# Antibody variants against Streptomyces SseB N-terminal domain-containing protein

The target was an SseB protein N-terminal domain-containing protein from Streptomyces, possibly one domain of it: MTAVPPQETPYQPFDLGKELRALVLATAPRLFVVARIHPYEDTGESDVEIAAWGMAHEDGRTEVVGPGQRLVLASPERVEAWFSRGGVTAQLVWLAPATAASLGPGLAA

The starting antibody Fv, with heavy (HC) and light (LC) chains each numbered sequentially: VH: EVQLVQSGAEVKKPGSSVKVSCKASGYTYKYDIIHWVRQAPGQGLEWIGEIYPHYGLKKYNQKFKDRATLTVDKSTSTAYMELSSLRSEDTAVYYCAREDFGIFILTYDVWGQGTLVTVSS VL: DIQMTQSPSSVSASVGDRVTITCKASQSVDEFYAWYQQKPGKSPKLLIYKVTSLQSGVPSRFSDSGSGTDFTLTISSLQPEDFATYFCQQFGSSPWTFGGGTKVEIK

A model of the two together, with the target as the first chain:
Amino acid sequence: MTAVPPQETPYQPFDLGKELRALVLATAPRLFVVARIHPYEDTGESDVEIAAWGMAHEDGRTEVVGPGQRLVLASPERVEAWFSRGGVTAQLVWLAPATAASLGPGLAA
Amino acid sequence: EVQLVQSGAEVKKPGSSVKVSCKASGYTYKYDIIHWVRQAPGQGLEWIGEIYPHYGLKKYNQKFKDRATLTVDKSTSTAYMELSSLRSEDTAVYYCAREDFGIFILTYDVWGQGTLVTVSS
Amino acid sequence: DIQMTQSPSSVSASVGDRVTITCKASQSVDEFYAWYQQKPGKSPKLLIYKVTSLQSGVPSRFSDSGSGTDFTLTISSLQPEDFATYFCQQFGSSPWTFGGGTKVEIK
């Protein structure tokens, strides 16, 4: 056993960039697009449209933005309903993986 | 920008039919939906149906499904509403209105000037 | 069909007054509703639609609140050009139905 003096552990410097990235990841909403499927009455073929972009917050509040328009609805499910009409169906296509919070019945709705 | 111009007033006898036109002028999008709404004298508004011209999709208020026919002539950008078996209670101003379905506005931002249809003996 | 019950049927008010118009739906329409203004002899005009804050061109004195079955239109300070009939409309379930209207009159 050698009698080596204890080395002082260097203070870990504050890194504003790391702290900002961590805050962003902790608070980021989930991104999605609204895809709509338009069937042609006479042929039965369908046209697919990317109708809008949106983000869903952890509390369920869901924001959708298109050309000159913005919708704020209580849930992603309500966004799908808003964009669907008659033979035209809408689907949200998420850009990020689901979180544990978004898998629950009350959270997934 | 987009304007909707309707055909003129009509006087009809009970049991006959009326066909009202609605010509779109200016720039239109393939996602425009044309709705038909009527207003009896001194009364509120009543939705008759809608047509999605680019795709050929139609939907009718069940109240009118057996008497109303919505069509479109894409070459002239003109929508038509035909109402058959007319009765006195069909006397109303008939409006066409545009919904821009492409930008998820589910409301009528452009209206035609209205067409008075009078049904009397 | 969803019935839209609008009240009052008319209101007599002065310039500068606060006016409140209500609609009740017979079943929930969530946020899927709109308000229209109609002047005599004219077509209806879109005024406000719920579920968006991006609509421009509507004077800031107009606002709406509520969702589900009960919602209101408020004119915070009535102007001479606001004397008209106002209608609510629902988009929650076809057929698309309208309220019976509220006539806003001077005095």

Structures and outcomes were computed rather than measured, with each mutation's effect inferred from a model's assessment of the predicted interface.

## Aspartate in place of HC Glu99

Shortening this CDR-H3 acid left predicted affinity level with the starting design, the first baseline. Both residues formed a salt bridge with target Arg85, suggesting that either length could supply the charge. Glutamate stayed.

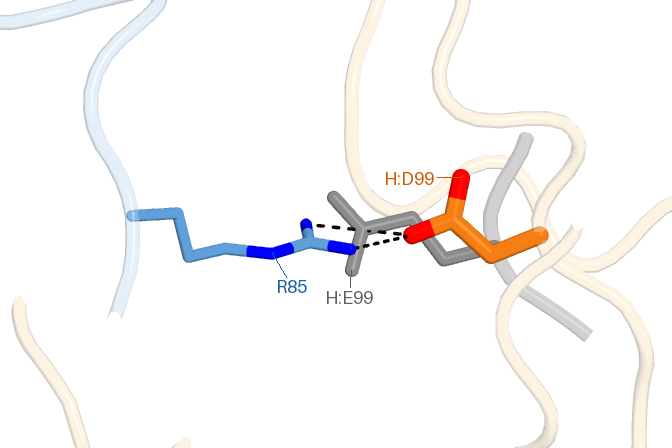
Aspartate in place of HC Glu99 beside target Arg85, with the old side chain gray, the new orange and target residues blue. Dashes in these pictures mark polar contacts in a single prediction; some don't hold up in repeat predictions, and the text doesn't count them.

## Aspartate in place of HC Phe101, tyrosine in place of HC Ile103

Predicted affinity fell sharply with these CDR-H3 mutations. HC Phe101 had rested against target Arg36, His38, Arg85 and Val88, and HC Ile103 against Gln69. The variant could not be placed reliably, so lost aromatic packing is only a possible cause.

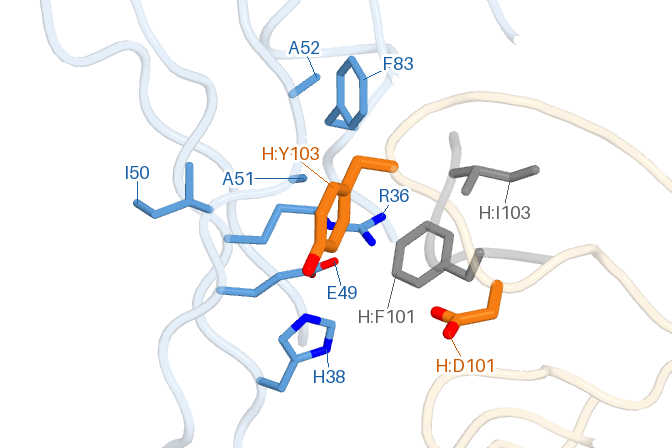
Aspartate and tyrosine in place of HC Phe101 and Ile103, overlaid on the baseline pose near target Arg36, His38 and Phe83.

## Tyrosine in place of HC Gly56

This CDR-H2 variant scored about the same as the baseline and was set aside. Glycine had grazed target Glu41, whereas tyrosine lay against Asp42. Contact with an acidic loop apparently offered the ring little.

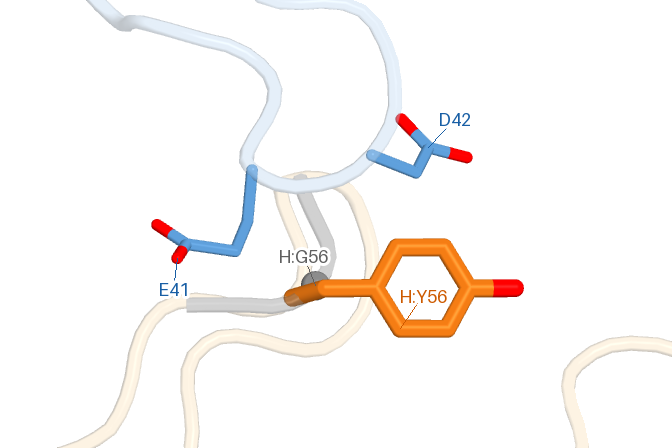
Tyrosine in place of HC Gly56, with target Glu41 and Asp42.

## Serine in place of HC Gly56, glutamate in place of LC Asp30

The pair scored far below the baseline. LC Asp30, in CDR-L1, had formed a salt bridge with target Arg78. Glutamate's extra length may have disturbed that pairing, but no dependable pose emerged, and the serine could also have contributed.

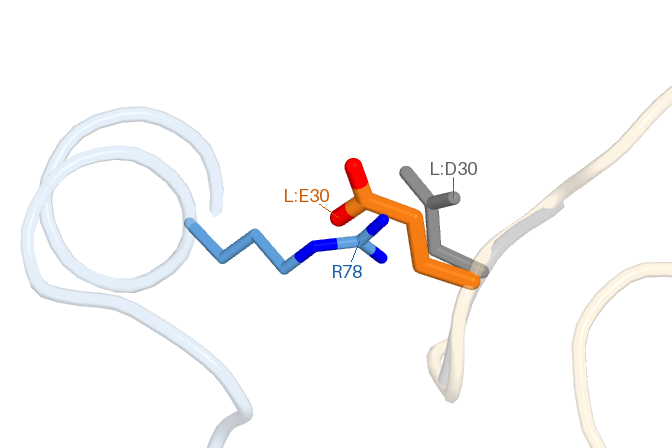
Glutamate in place of LC Asp30, overlaid on the baseline pose beside target Arg78.

## Glycine in place of HC Lys30

This single CDR-H1 mutation made predicted affinity fall steeply. Lysine had made a salt bridge with target Asp47. Glycine removes the charge and loosens the backbone, and either might explain why the variant had no trustworthy placement.

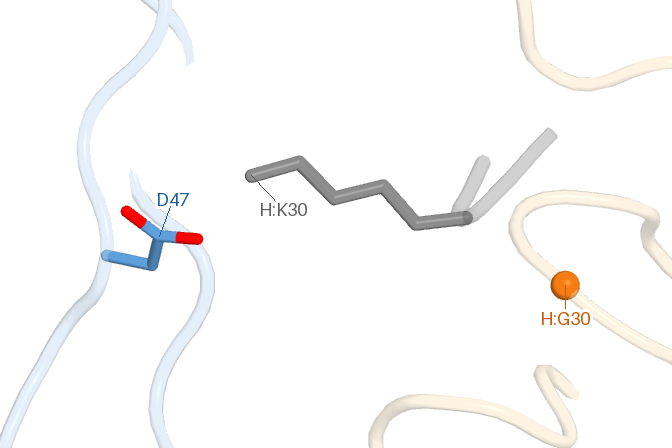
Glycine in place of HC Lys30, with target Asp47.

## Isoleucine in place of HC Phe104, asparagine in place of LC Tyr49

A large fall in predicted affinity followed these mutations. HC Phe104, in CDR-H3, had covered a mostly nonpolar target patch including Ala52, Val65, Leu71 and Phe83, while framework residue LC Tyr49 hydrogen-bonded to target Gln69. The smaller replacements may have fallen short, although the new pose was too uncertain to tell.

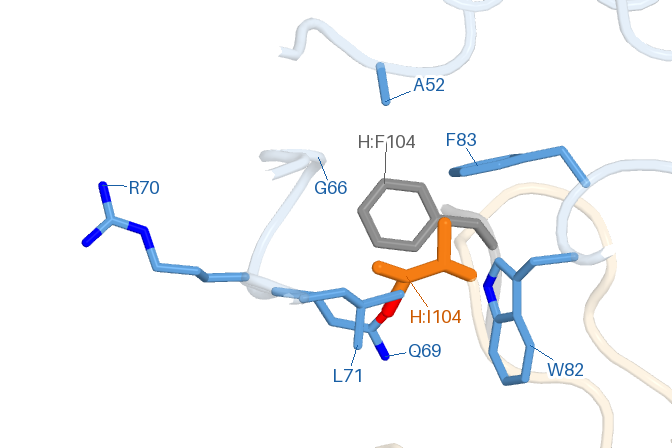
Isoleucine in place of HC Phe104, near target Ala52, Gln69, Leu71 and Phe83.

## Alanine in place of LC Val51, threonine in place of LC Ser53

Predicted affinity held steady, and neither CDR-L2 mutation was kept. Alanine gave up valine's packing against target Leu71, Leu73 and Trp82, which therefore seemed dispensable. LC position 53 made no consistent contact before or after.

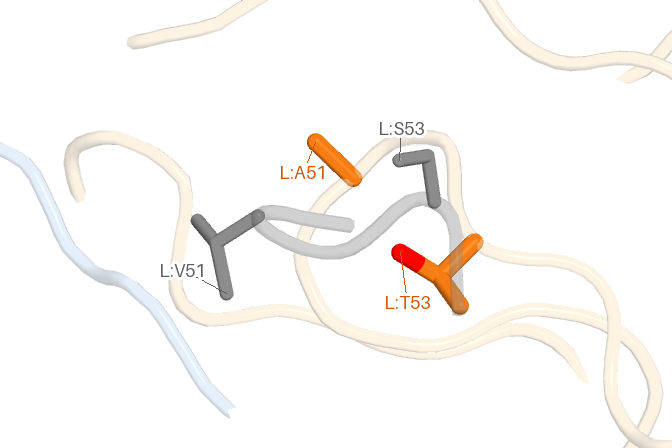
Alanine and threonine in place of LC Val51 and Ser53, with the baseline overlaid on the new pose and no target residue close enough to draw.

## Methionine in place of LC Phe32

This CDR-L1 variant scored above the baseline and replaced it. Phenylalanine had packed against target Trp82; methionine kept that contact and also reached Leu71. A flexible nonpolar chain may have followed this hydrophobic surface better than a rigid ring.

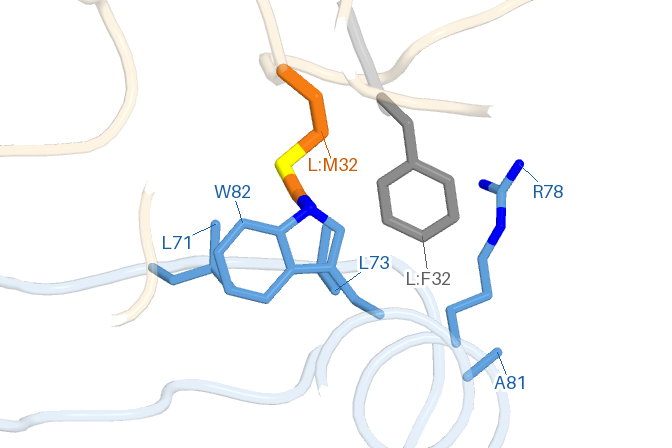
Methionine in place of LC Phe32, near target Leu71, Leu73 and Trp82.

## Leucine in place of HC Ile33, threonine in place of HC Leu57

Predicted affinity rose, and both mutations joined the baseline. In CDR-H1, leucine reached target Arg85, where isoleucine had lacked a steady contact. In CDR-H2, threonine stayed against target Pro39 and exchanged packing with Gly87 for a hydrogen bond to the Gly86 backbone.

HC Glu50 and Tyr52 also engaged target Gly86, although hydrogen bonds to target His38 and Arg36 were lost. Glycines leave a loop's backbone accessible, which may suit a small polar partner, but neither mutation was tested alone.

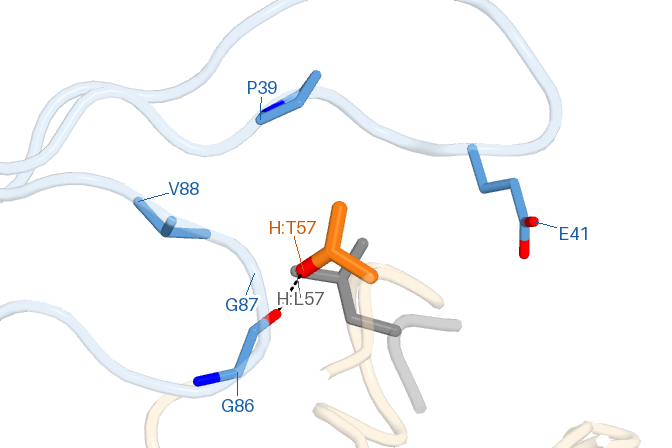
Threonine in place of HC Leu57, near target Pro39, Gly86 and Gly87.

## Asparagine in place of HC Tyr52, valine in place of HC Phe104

With these two rings replaced, the variant scored far below the baseline. Valine only brushed target Gln69, leaving phenylalanine's nonpolar patch behind. In CDR-H2, asparagine hydrogen-bonded to the target Gly86 backbone but lost tyrosine's packing with His38 and Val88. The pose shifted, suggesting that one or both rings had helped position the antibody.

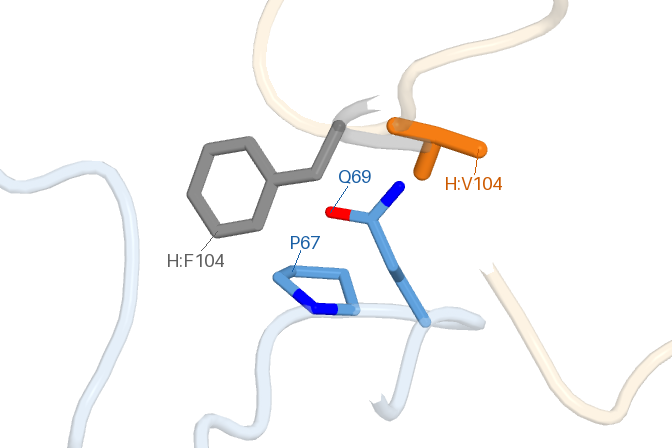
Valine in place of HC Phe104 near target Pro67 and Gln69, with the baseline overlaid on the new pose.

## Threonine in place of HC Ile103

This mutation made no appreciable difference to predicted affinity and was dropped. Isoleucine had skimmed target Gln69, and threonine skimmed Pro67 as well. With so little contact, polarity here probably mattered little.

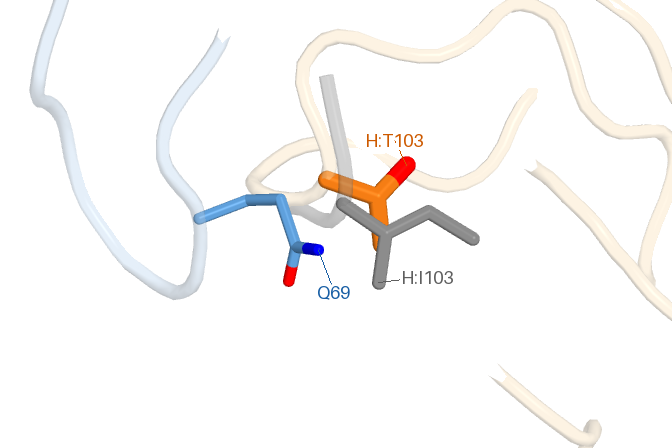
Threonine in place of HC Ile103, with target Gln69.

## Histidine in place of HC Tyr31, leucine in place of HC Thr57

Together these mutations caused a steep fall in predicted affinity. In CDR-H1, histidine traded tyrosine's packing against target His38 and Glu49 for a hydrogen bond to Glu49. Leucine touched target Pro39, Gly87 and Val88 but lacked threonine's hydroxyl for bonding to Gly86. Either loss could have been responsible.

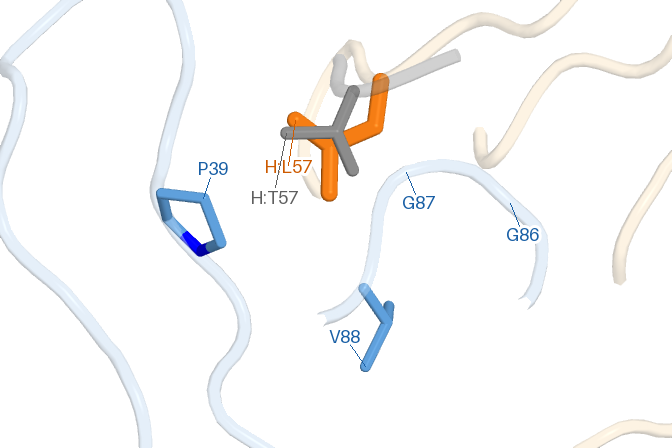
Leucine in place of HC Thr57, near target Pro39, Gly86, Gly87 and Val88.

## Serine in place of HC Tyr29, tryptophan in place of HC Phe104

The variant scored above the baseline, and both mutations were carried forward. Tryptophan retained phenylalanine's contacts and added target Val64, Arg70 and Trp82, while HC Tyr52 gained a hydrogen bond to target Arg36. The larger ring plausibly filled the patch more completely. Neither residue at HC position 29, in CDR-H1, touched the target consistently, though an indirect effect remained possible.

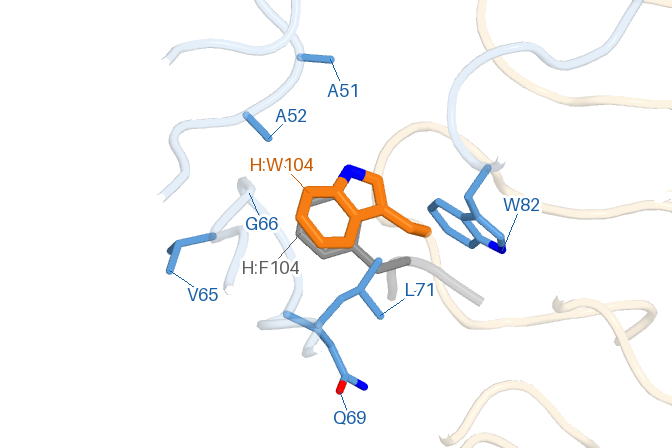
Tryptophan in place of HC Phe104, near target Ala52, Val65, Leu71 and Trp82.

## Leucine in place of HC Tyr52, tyrosine in place of LC Asp30

Predicted affinity fell by a wide margin. Leucine retained only target Gly86, losing the hydrogen bond to Arg36 and packing with His38, Arg85 and Val88. The LC tyrosine still lay against target Leu73 and Arg78, but without aspartate's salt bridge to Arg78 or hydrogen bond to the Ala74 backbone. The cost may have come from either site.

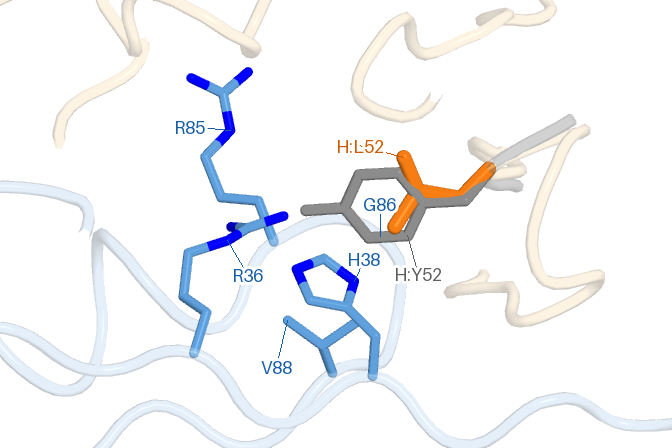
Leucine in place of HC Tyr52, near target Arg36, His38 and Gly86.

## Tyrosine in place of LC Val29, leucine in place of LC Phe91

This pair scored on a par with the baseline and was not adopted. In CDR-L1, tyrosine lost valine's faint contact with target Arg78. In CDR-L3, leucine gave up packing against target Trp82 but kept the hydrogen bond to it, a backbone interaction that needs no ring.

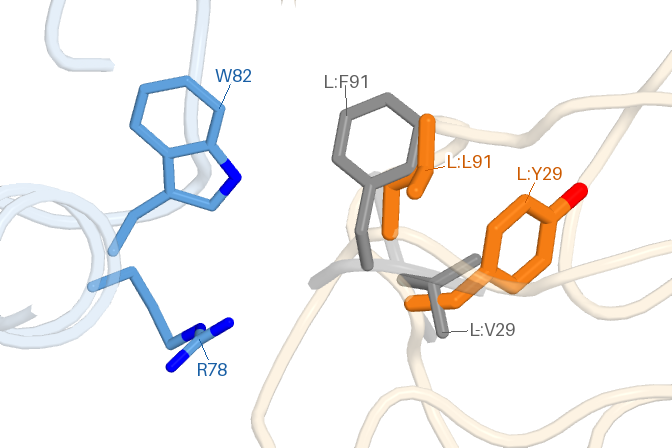
Tyrosine and leucine in place of LC Val29 and Phe91, with target Arg78 and Trp82.

## Isoleucine in place of HC Leu33, phenylalanine in place of HC Trp104

With these starting residues restored, the variant scored below the baseline. Isoleucine scarcely reached target Arg85, and phenylalanine lost contact with target Ala52, Arg70 and Trp82. This fitted the idea that fuller packing helped, without separating the two positions.

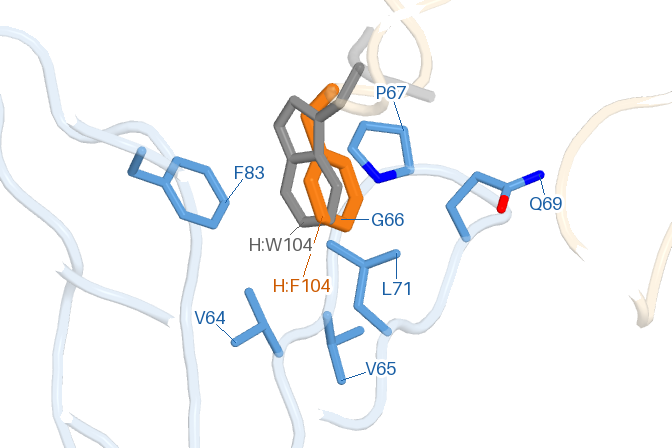
Phenylalanine in place of HC Trp104, near target Val64, Val65, Leu71 and Phe83.

## Tryptophan in place of HC Phe101

Predicted affinity was essentially unchanged, so phenylalanine stayed. It had packed against target Arg36, Trp82, Phe83 and Arg85, whereas tryptophan met only Ala51. HC Leu106 picked up target Trp82, but the contacts did not fully explain the tie.

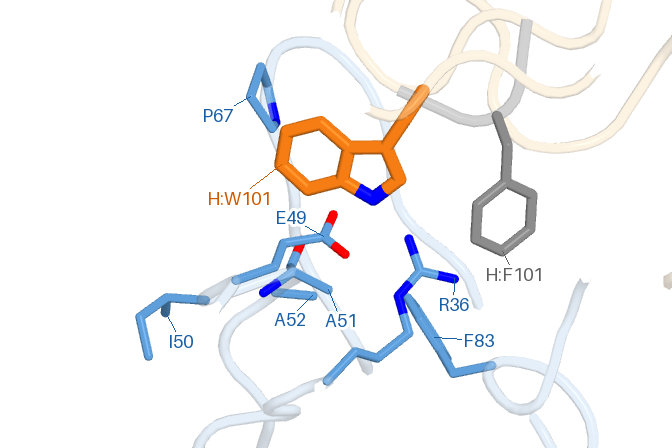
Tryptophan in place of HC Phe101, near target Arg36, Ala51 and Phe83.

## The final design and the target's preferences

The best design scored far above the start. It carried serine in place of HC Tyr29, leucine in place of HC Ile33, threonine in place of HC Leu57, tryptophan in place of HC Phe104 and methionine in place of LC Phe32.

Its sequence: VH: EVQLVQSGAEVKKPGSSVKVSCKASGYTSKYDLIHWVRQAPGQGLEWIGEIYPHYGTKKYNQKFKDRATLTVDKSTSTAYMELSSLRSEDTAVYYCAREDFGIWILTYDVWGQGTLVTVSS VL: DIQMTQSPSSVSASVGDRVTITCKASQSVDEMYAWYQQKPGKSPKLLIYKVTSLQSGVPSRFSDSGSGTDFTLTISSLQPEDFATYFCQQFGSSPWTFGGGTKVEIK

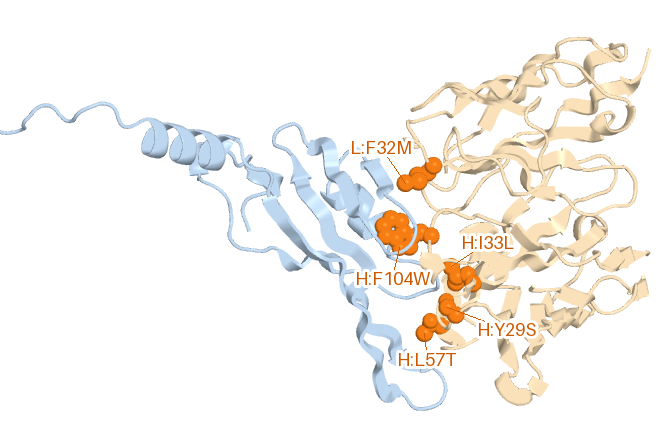
The final complex, with the target pale blue, the binder pale orange and side chains differing from the start as orange spheres.

The predictions favored a large aromatic at HC 104 and a flexible hydrophobic residue at LC 32, both against the target surface around Leu71 and Trp82. Along the target's Arg85 to Val88 loop, they favored leucine at HC 33, tyrosine at HC 52 and a small hydrogen-bonding residue at HC 57. They also favored keeping rings at HC 31 and 101, along with complementary charges: HC Lys30 for target Asp47, LC Asp30 for target Arg78, and either acid at HC 99 for target Arg85.

Removing the HC Lys30 side chain was disfavored on its own. Variants that shrank the rings at HC 31, 52, 101 or 104, or replaced LC Asp30, also scored below their baselines. Those mutations came in pairs, as did the retained HC mutations, so each position's share remained an inference.